# Design review: a minibinder against a DUF305 domain-containing protein

Target, a DUF305 domain-containing protein: MTALLLVGLLAACQQGPPPPPPPSPATTSQTGYGPTERAFVELAISTGEQAVKLVGLTGRDDLKRNRATELTELRKLLDAPYADNHAGHDMPGMPTDAEIALAATSEEARDQFVRAHLTESLEVLRSAKQAITHPPTAAVVELMERHRTEELAAG

Starting binder, 71 residues: MSRREELLERLREAFRKYEKYEWARRILREIEREPAALLLGYLIVGRPKKYGIDPEDAEEIAEIFRELLRE

Here is the predicted structure of the unmutated complex.
Amino acid sequence: MTALLLVGLLAACQQGPPPPPPPSPATTSQTGYGPTERAFVELAISTGEQAVKLVGLTGRDDLKRNRATELTELRKLLDAPYADNHAGHDMPGMPTDAEIALAATSEEARDQFVRAHLTESLEVLRSAKQAITHPPTAAVVELMERHRTEELAAG
Amino acid sequence: MSRREELLERLREAFRKYEKYEWARRILREIEREPAALLLGYLIVGRPKKYGIDPEDAEEIAEIFRELLRE
């Protein structure tokens, strides 16, 4: 009497539409730090410098430390001396001079503008992440996204 | 016509119904001269409800911006 042991496992083949990652041979002229990365880094520095002014009015050391860390990492990505060619351009999520001035005289306005900066810049970072292909720049975008998520959870 | 010029023409056509908005007029004015205008436009259309953009238009416009950003 031979016992027939039947173990039938069906491997499910999942067909998603994953983008195949077959990179064409990349040339060095297409290595990934280009005009998009430069624009992001410069706009993010401008935004971060305004954010430091706003968060400097708070008692939240996490915000102050994180903005300082982000600016340090962004400046490491610069491929040329930073020129503030974007002064006066309102990147979504950037605190304005008018908002900072009001925040200096009203704790309620300050807290409202901090919350707006955190929520708006988080959405901007998620969108920018889709356009950034340079891995070191993308890593800074992800760092900033994590900071916003942690900052919103803490407050 | 170059690929870039073709993409810019498609962008202008898609933006026509949004020319009533200051943000749209500013972007169209600057996209040939300021590299950051392409990125800003892309970020704005990523938030269509805030800026009054039809979601179907936003998807089309975002793809045009993505292609321009690769140029």

The site spans two helical stretches of the target and a loop. One stretch supplies Thr36, Ala39, Phe40 and Leu43, the other runs from Glu120 to Ala131, and the loop carries His89 and Met91. The binder lays its third helix on this largely nonpolar surface, with polar contacts around the edge.

All structures and binding changes here are computed from models of the interface, not measured. Each variant is compared with its parent, the best design at that point.

## 1. L69D

The L69D variant is predicted to bind far more weakly than the parent. Binder Leu69, in the fourth helix, rests against target Thr36 and makes a backbone hydrogen bond with it. With aspartate there, no reliable complex emerges. The backbone groups remain available, so the likely cause is the exchange of a nonpolar side chain for a short, charged one. Leu69 stays.

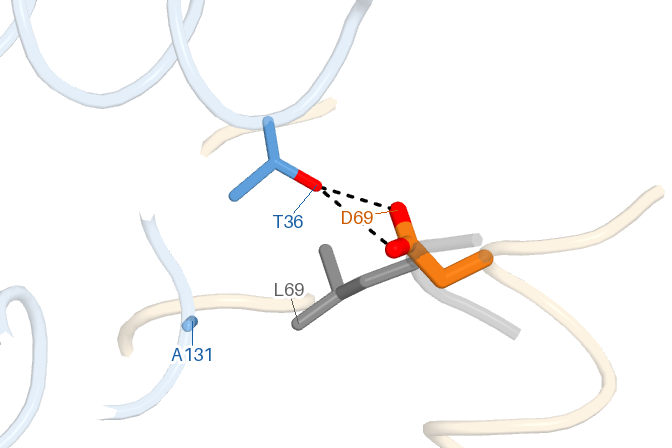
L69D beside target Thr36 and Ala131, with the old side chain in gray, the new one in orange and target residues in blue. Dashes in these pictures mark polar contacts in a single prediction; the text follows the consensus of the predictions, so the two can differ.

## 2. A36I

Once A36I is introduced, the modelled interaction is essentially unaltered. Binder Ala36, early in the third helix, touches target Leu43, and isoleucine also reaches target Ala39 and His89. Elsewhere, binder Glu30 gains a hydrogen bond to that histidine, while binder Leu40 loses contact with target Met91. The gains and the loss may cancel, and the parent is kept.

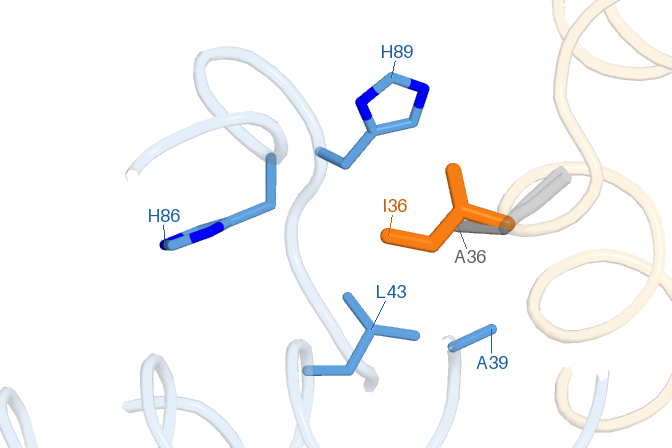
A36I with target Ala39, Leu43, His86 and His89.

## 3. P35L + A36L

With P35L + A36L, predicted binding drops sharply. In the parent, binder Pro35 grazes target Ala39 and binder Ala36 meets target Leu43, whereas the variant cannot be placed with confidence. Proline often suits the start of a helix, and two leucines may crowd this end, but their effects cannot be separated. Neither is retained.

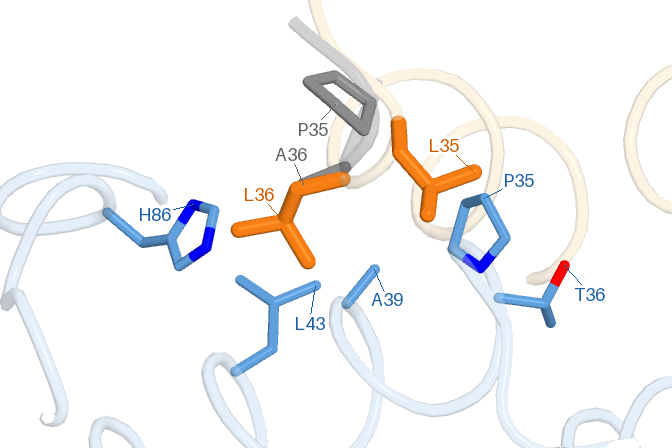
P35L + A36L laid onto the parent's pose, with target Pro35, Thr36, Ala39, Leu43 and His86.

## 4. E34W + L39E

The E34W + L39E pair severely compromises predicted affinity and is set aside. Binder Glu34, in the loop before the third helix, only brushes target Asn85 and His86, while binder Leu39 sits against target Ala39 and Phe40. The variant has no dependable binding mode. Burying a carboxylate on that nonpolar patch is a plausible cause, though the bulky tryptophan may contribute.

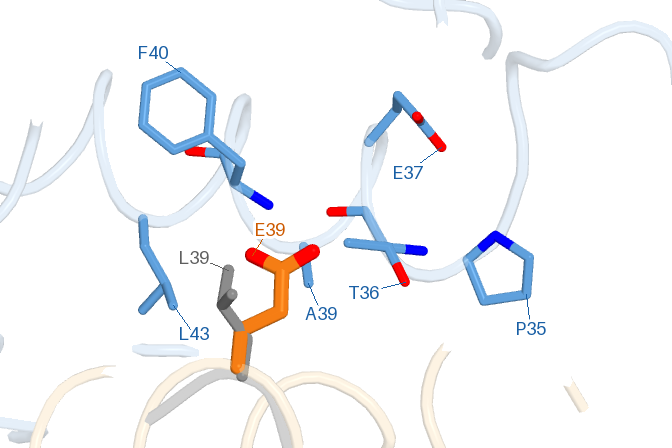
L39E laid onto the parent's pose, with target residues including Ala39, Phe40 and Leu43.

## 5. R26E + L40A + I44V + Y51R

Between the parent and R26E + L40A + I44V + Y51R, the better predicted binder is by far the parent, which stays. Its Arg26 hydrogen-bonds to target His89, its Leu40 covers target Met91, and its Ile44 and Tyr51 skim target Pro92. The swaps reverse one charge, add another and trim nonpolar surface, leaving no convincing complex. No single swap can be blamed.

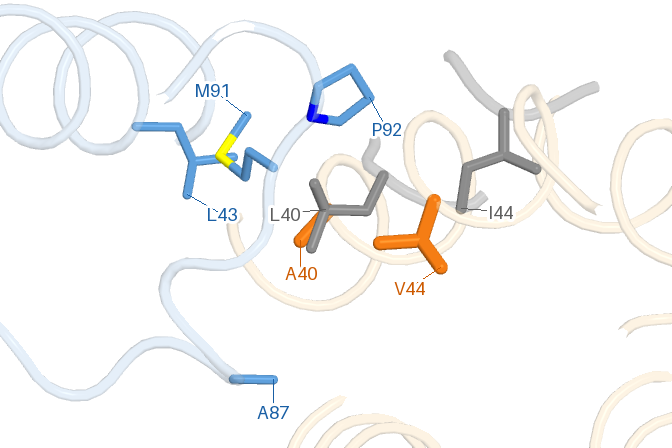
L40A + I44V with target Leu43, Ala87, Met91 and Pro92.

## 6. I44V

For I44V alone, computed binding is on par with the parent's. Either side chain at this third-helix position makes only glancing contact with target Pro92, and binder Glu30 picks up a hydrogen bond to target His89. The extra carbon of isoleucine seems dispensable, so I44V by itself does not explain variant 5. The swap is not carried forward.

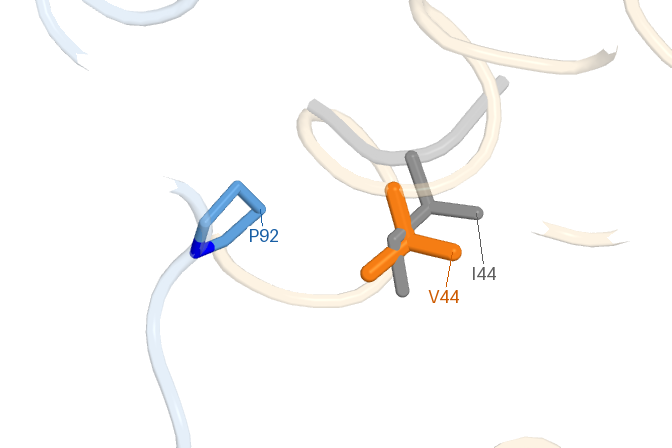
I44V beside target Pro92.

## 7. L43S

Once L43S is introduced, the predicted interaction weakens greatly. Binder Leu43 extends from the third helix onto target Val124, Ser127 and Ala128, and with serine the binder finds no well-defined position. A small polar side chain probably leaves this patch uncovered and forfeits the benefit of shielding it from water. The parent stands.

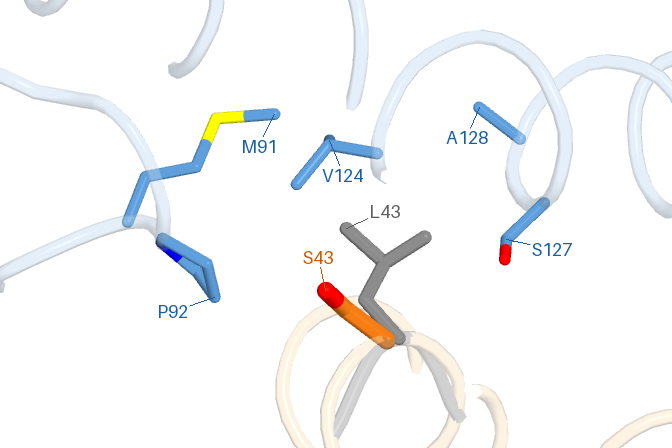
L43S laid onto the parent's pose, with target Met91, Pro92, Val124, Ser127 and Ala128.

## 8. K50Y

With K50Y, binding falls steeply in the model. Binder Lys50, in the loop after the third helix, forms a salt bridge with target Glu120. Tyrosine cannot supply that charge, and the variant's placement becomes uncertain. The ion pair appears important, although a poor fit of the ring could also be responsible. Lysine is kept.

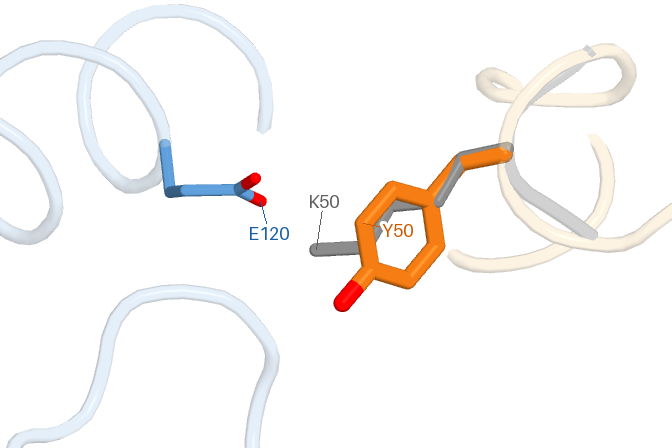
K50Y laid onto the parent's pose, with target Glu120.

## 9. A14L + E30Q + L43F + P48S

The A14L + E30Q + L43F + P48S combination lowers predicted affinity and is dropped. Binder Phe43 keeps leucine's contacts with target Val124, Ser127 and Ala128 and adds target Met91. Binder position 30 still just grazes target His89, and binder positions 14 and 48 have no persistent target contact before or after. The contacts do not explain the decline, which might arise within the binder's own fold.

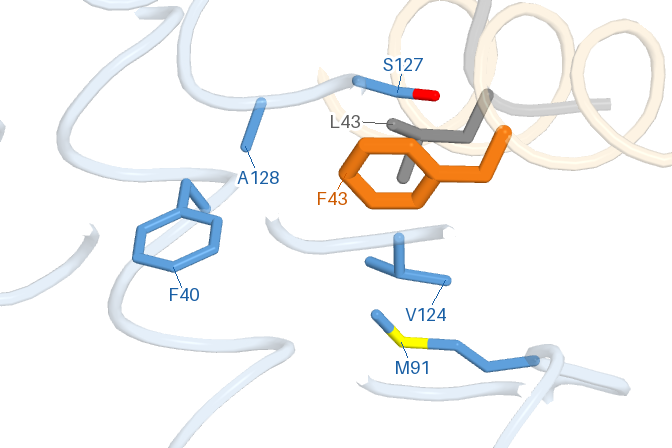
L43F with target Phe40, Met91, Val124, Ser127 and Ala128.

## 10. E34D

Of the parent and the E34D variant, the better predicted binder is the variant. This binder loop residue keeps its charge but shortens, and its faint contacts shift from target Asn85 and His86 to His86 and His89. Binder Leu40 also loses its contact with target Met91. These changes offer no clear reason for the gain, though aspartate may suit the turn into the third helix. E34D is carried forward.

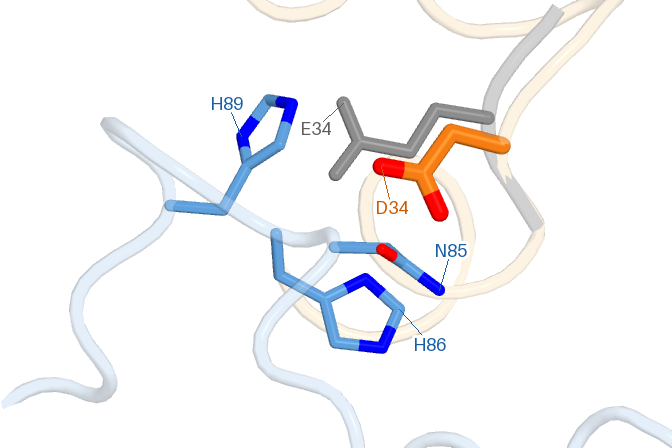
E34D with target Asn85, His86 and His89.

## 11. A37Y + L39Y

The A37Y + L39Y variant is expected to bind much more weakly than its new parent. Binder Ala37 lightly touches target His89, and binder Leu39 fits against target Ala39 and Phe40. With tyrosine at both positions, no trustworthy arrangement is found. Two large rings may be more than this part of the third helix can accommodate, and both are discarded.

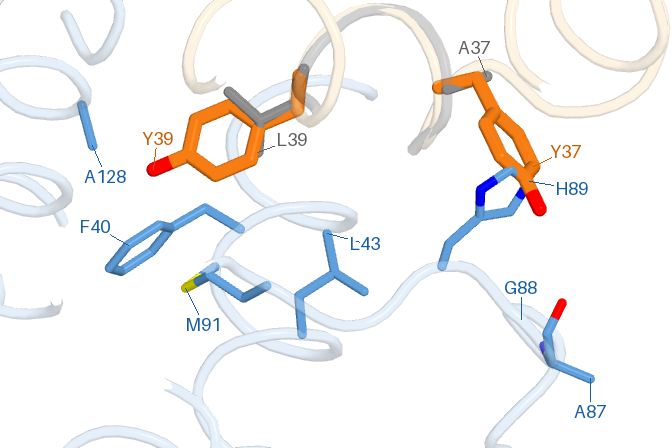
A37Y + L39Y laid onto the parent's pose, with target residues including Phe40, Leu43, His89 and Met91.

## 12. E30Q + L39M + Y42T + K50F

Once E30Q + L39M + Y42T + K50F is introduced, the modelled interaction weakens drastically. In the parent, Glu30 leans on target His89, Leu39 covers target Ala39 and Phe40, and Lys50 pairs with target Glu120. Binder Tyr42 lies on target Ser127 and Ala131, hydrogen-bonding to the former's backbone and to target Gln130. The variant has no reliable placement and is dropped. Losing the lysine echoes variant 8, but any of these swaps could contribute.

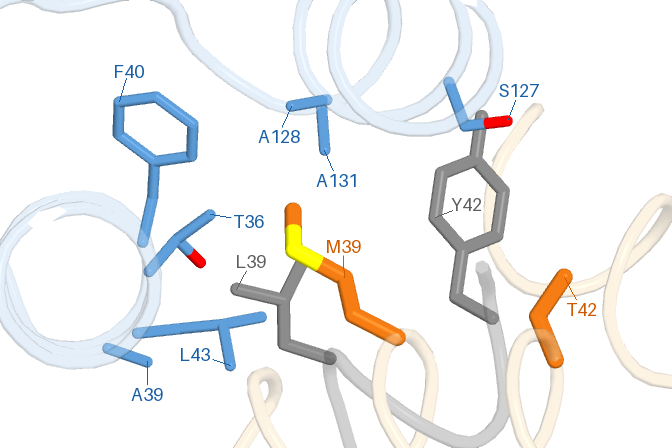
L39M + Y42T with target residues including Ala39, Phe40, Ser127 and Ala131.

## 13. R26D

With R26D, computed binding holds steady. Binder Arg26 reaches from the second helix to target Gly88 and His89, hydrogen-bonding to the glycine backbone, whereas aspartate makes no lasting contact. Those interactions therefore seem expendable, and charge reversal here becomes a less likely explanation for variant 5. The parent keeps Arg26.

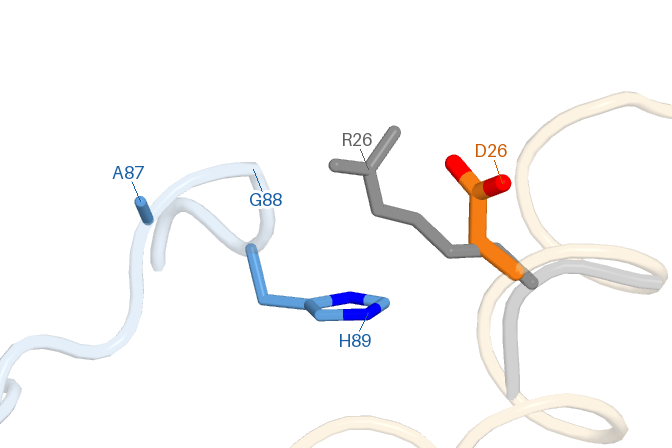
R26D with target Ala87, Gly88 and His89.

## 14. L43F + R47Q

The L43F + R47Q pair greatly boosts predicted affinity. Binder Phe43 retains leucine's contacts with target Met91, Val124, Ser127 and Ala128 and adds target Phe40, so the ring spans both helical stretches. In the binder loop, Gln47 gives up arginine's salt bridges to target Glu120 and Glu123, but lies against both and against target Pro92, and hydrogen-bonds to the Glu120 backbone.

Binder Leu39, Leu40 and Ile44 gain contacts with target Leu43, Met91 and Pro92, respectively, while binder Tyr42 loses its hydrogen bond to target Gln130. Closer packing plausibly outweighs the lost polar interactions. Phe43 also appears in the unfavorable variant 9, so its companions seem to matter, and neither swap earns sole credit. Both are carried forward.

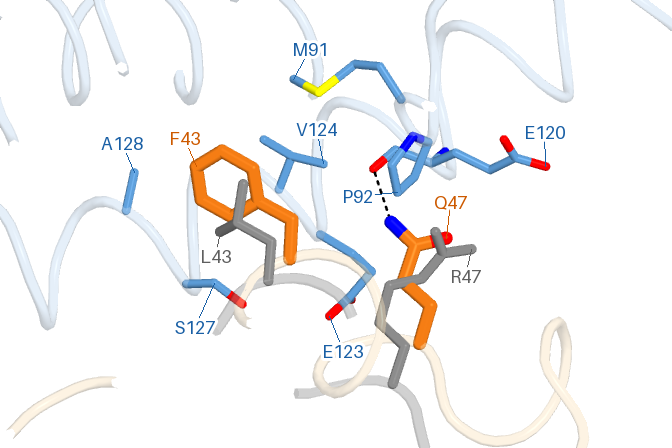
L43F + R47Q with target Met91, Pro92, Glu120, Glu123, Val124, Ser127 and Ala128.

## 15. E32D + L40E

Between the parent and E32D + L40E, neither is clearly the better predicted binder. Binder position 32 has no steady target contact in either. Binder Leu40 touches target His89 and Met91, while glutamate trades the methionine for target Leu43 and hydrogen-bonds to the histidine. That polar partner may be why a charge is tolerated here. The parent is unchanged.

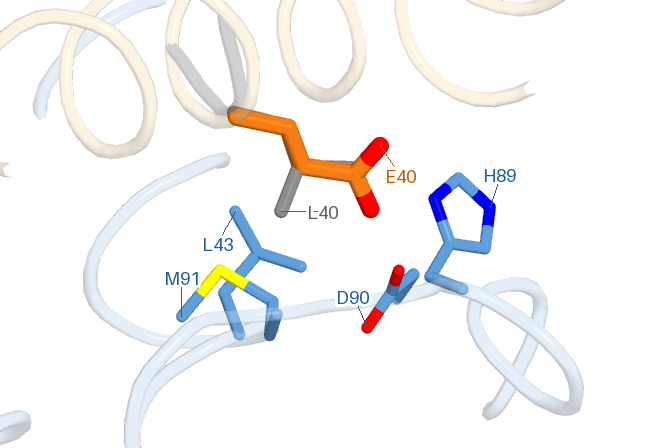
L40E with target Leu43, His89, Asp90 and Met91.

## 16. I31M + A36I + L40E + I61M

The I31M + A36I + L40E + I61M variant is predicted to bind more strongly than the parent. Where binder Ala36 only skims target Ala39 and Leu43, isoleucine settles against both, as well as target Glu42 and His86. Binder Glu40 again keeps target His89 and exchanges target Met91 for Leu43, while binder Ile44 loses its packing against target Pro92. Binder positions 31 and 61 make no steady target contact before or after.

A36I is neutral on the starting binder, as is L40E alongside E32D, so the gain may come from their combination, the changed parent or internal effects of the methionines. All four swaps are kept.

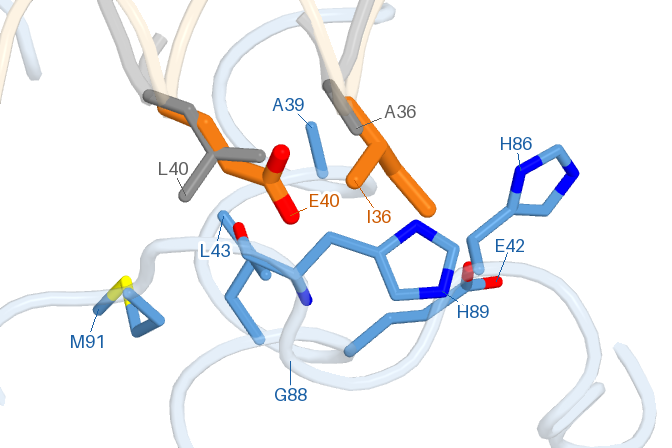
A36I + L40E with target residues including Ala39, Glu42, Leu43, His86, His89 and Met91.

## The resulting design

Variant 16 is the best overall, with predicted binding far stronger than the starting binder's. It carries I31M + E34D + A36I + L40E + L43F + R47Q + I61M.

Final sequence: MSRREELLERLREAFRKYEKYEWARRILREMERDPIALLEGYFIVGQPKKYGIDPEDAEEMAEIFRELLRE

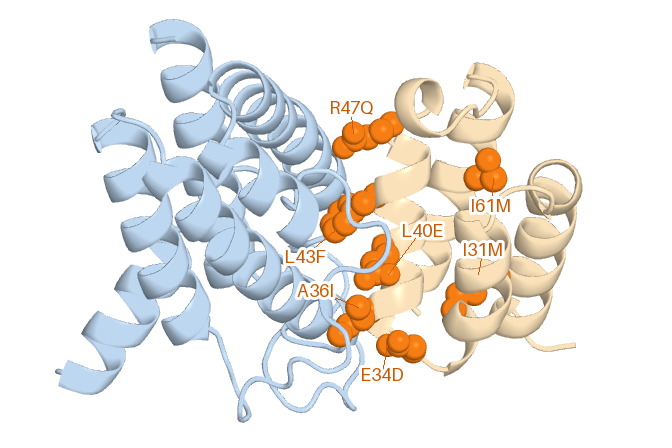
The final complex, with the target in pale blue, the binder in pale orange and side chains that differ from the start as orange spheres.

## What this target wants from a binder

The predictions favor a helix with a closely fitted nonpolar face. Binder Leu39 covers target Ala39, Phe40 and Leu43, and binder Tyr42 lies along target Ser127 and Ala131. Binder position 43 calls for a large hydrophobic side chain between target Phe40, Met91 and Val124, with phenylalanine doing best when paired with binder Gln47. At the edges, they favor keeping binder Lys50 opposite target Glu120 and binder Leu69 against target Thr36.

The side facing target His86 and His89 appears more forgiving. There the binder does better with aspartate than glutamate at 34, accepts isoleucine at 36 and glutamate at 40, and can spare the contacts of Arg26.

The predictions argue against serine at binder position 43, aspartate at 69 and an aromatic replacement for Lys50. Replacing binder Leu39, Tyr42 or Pro35 also looks risky, although that evidence comes only from combined swaps.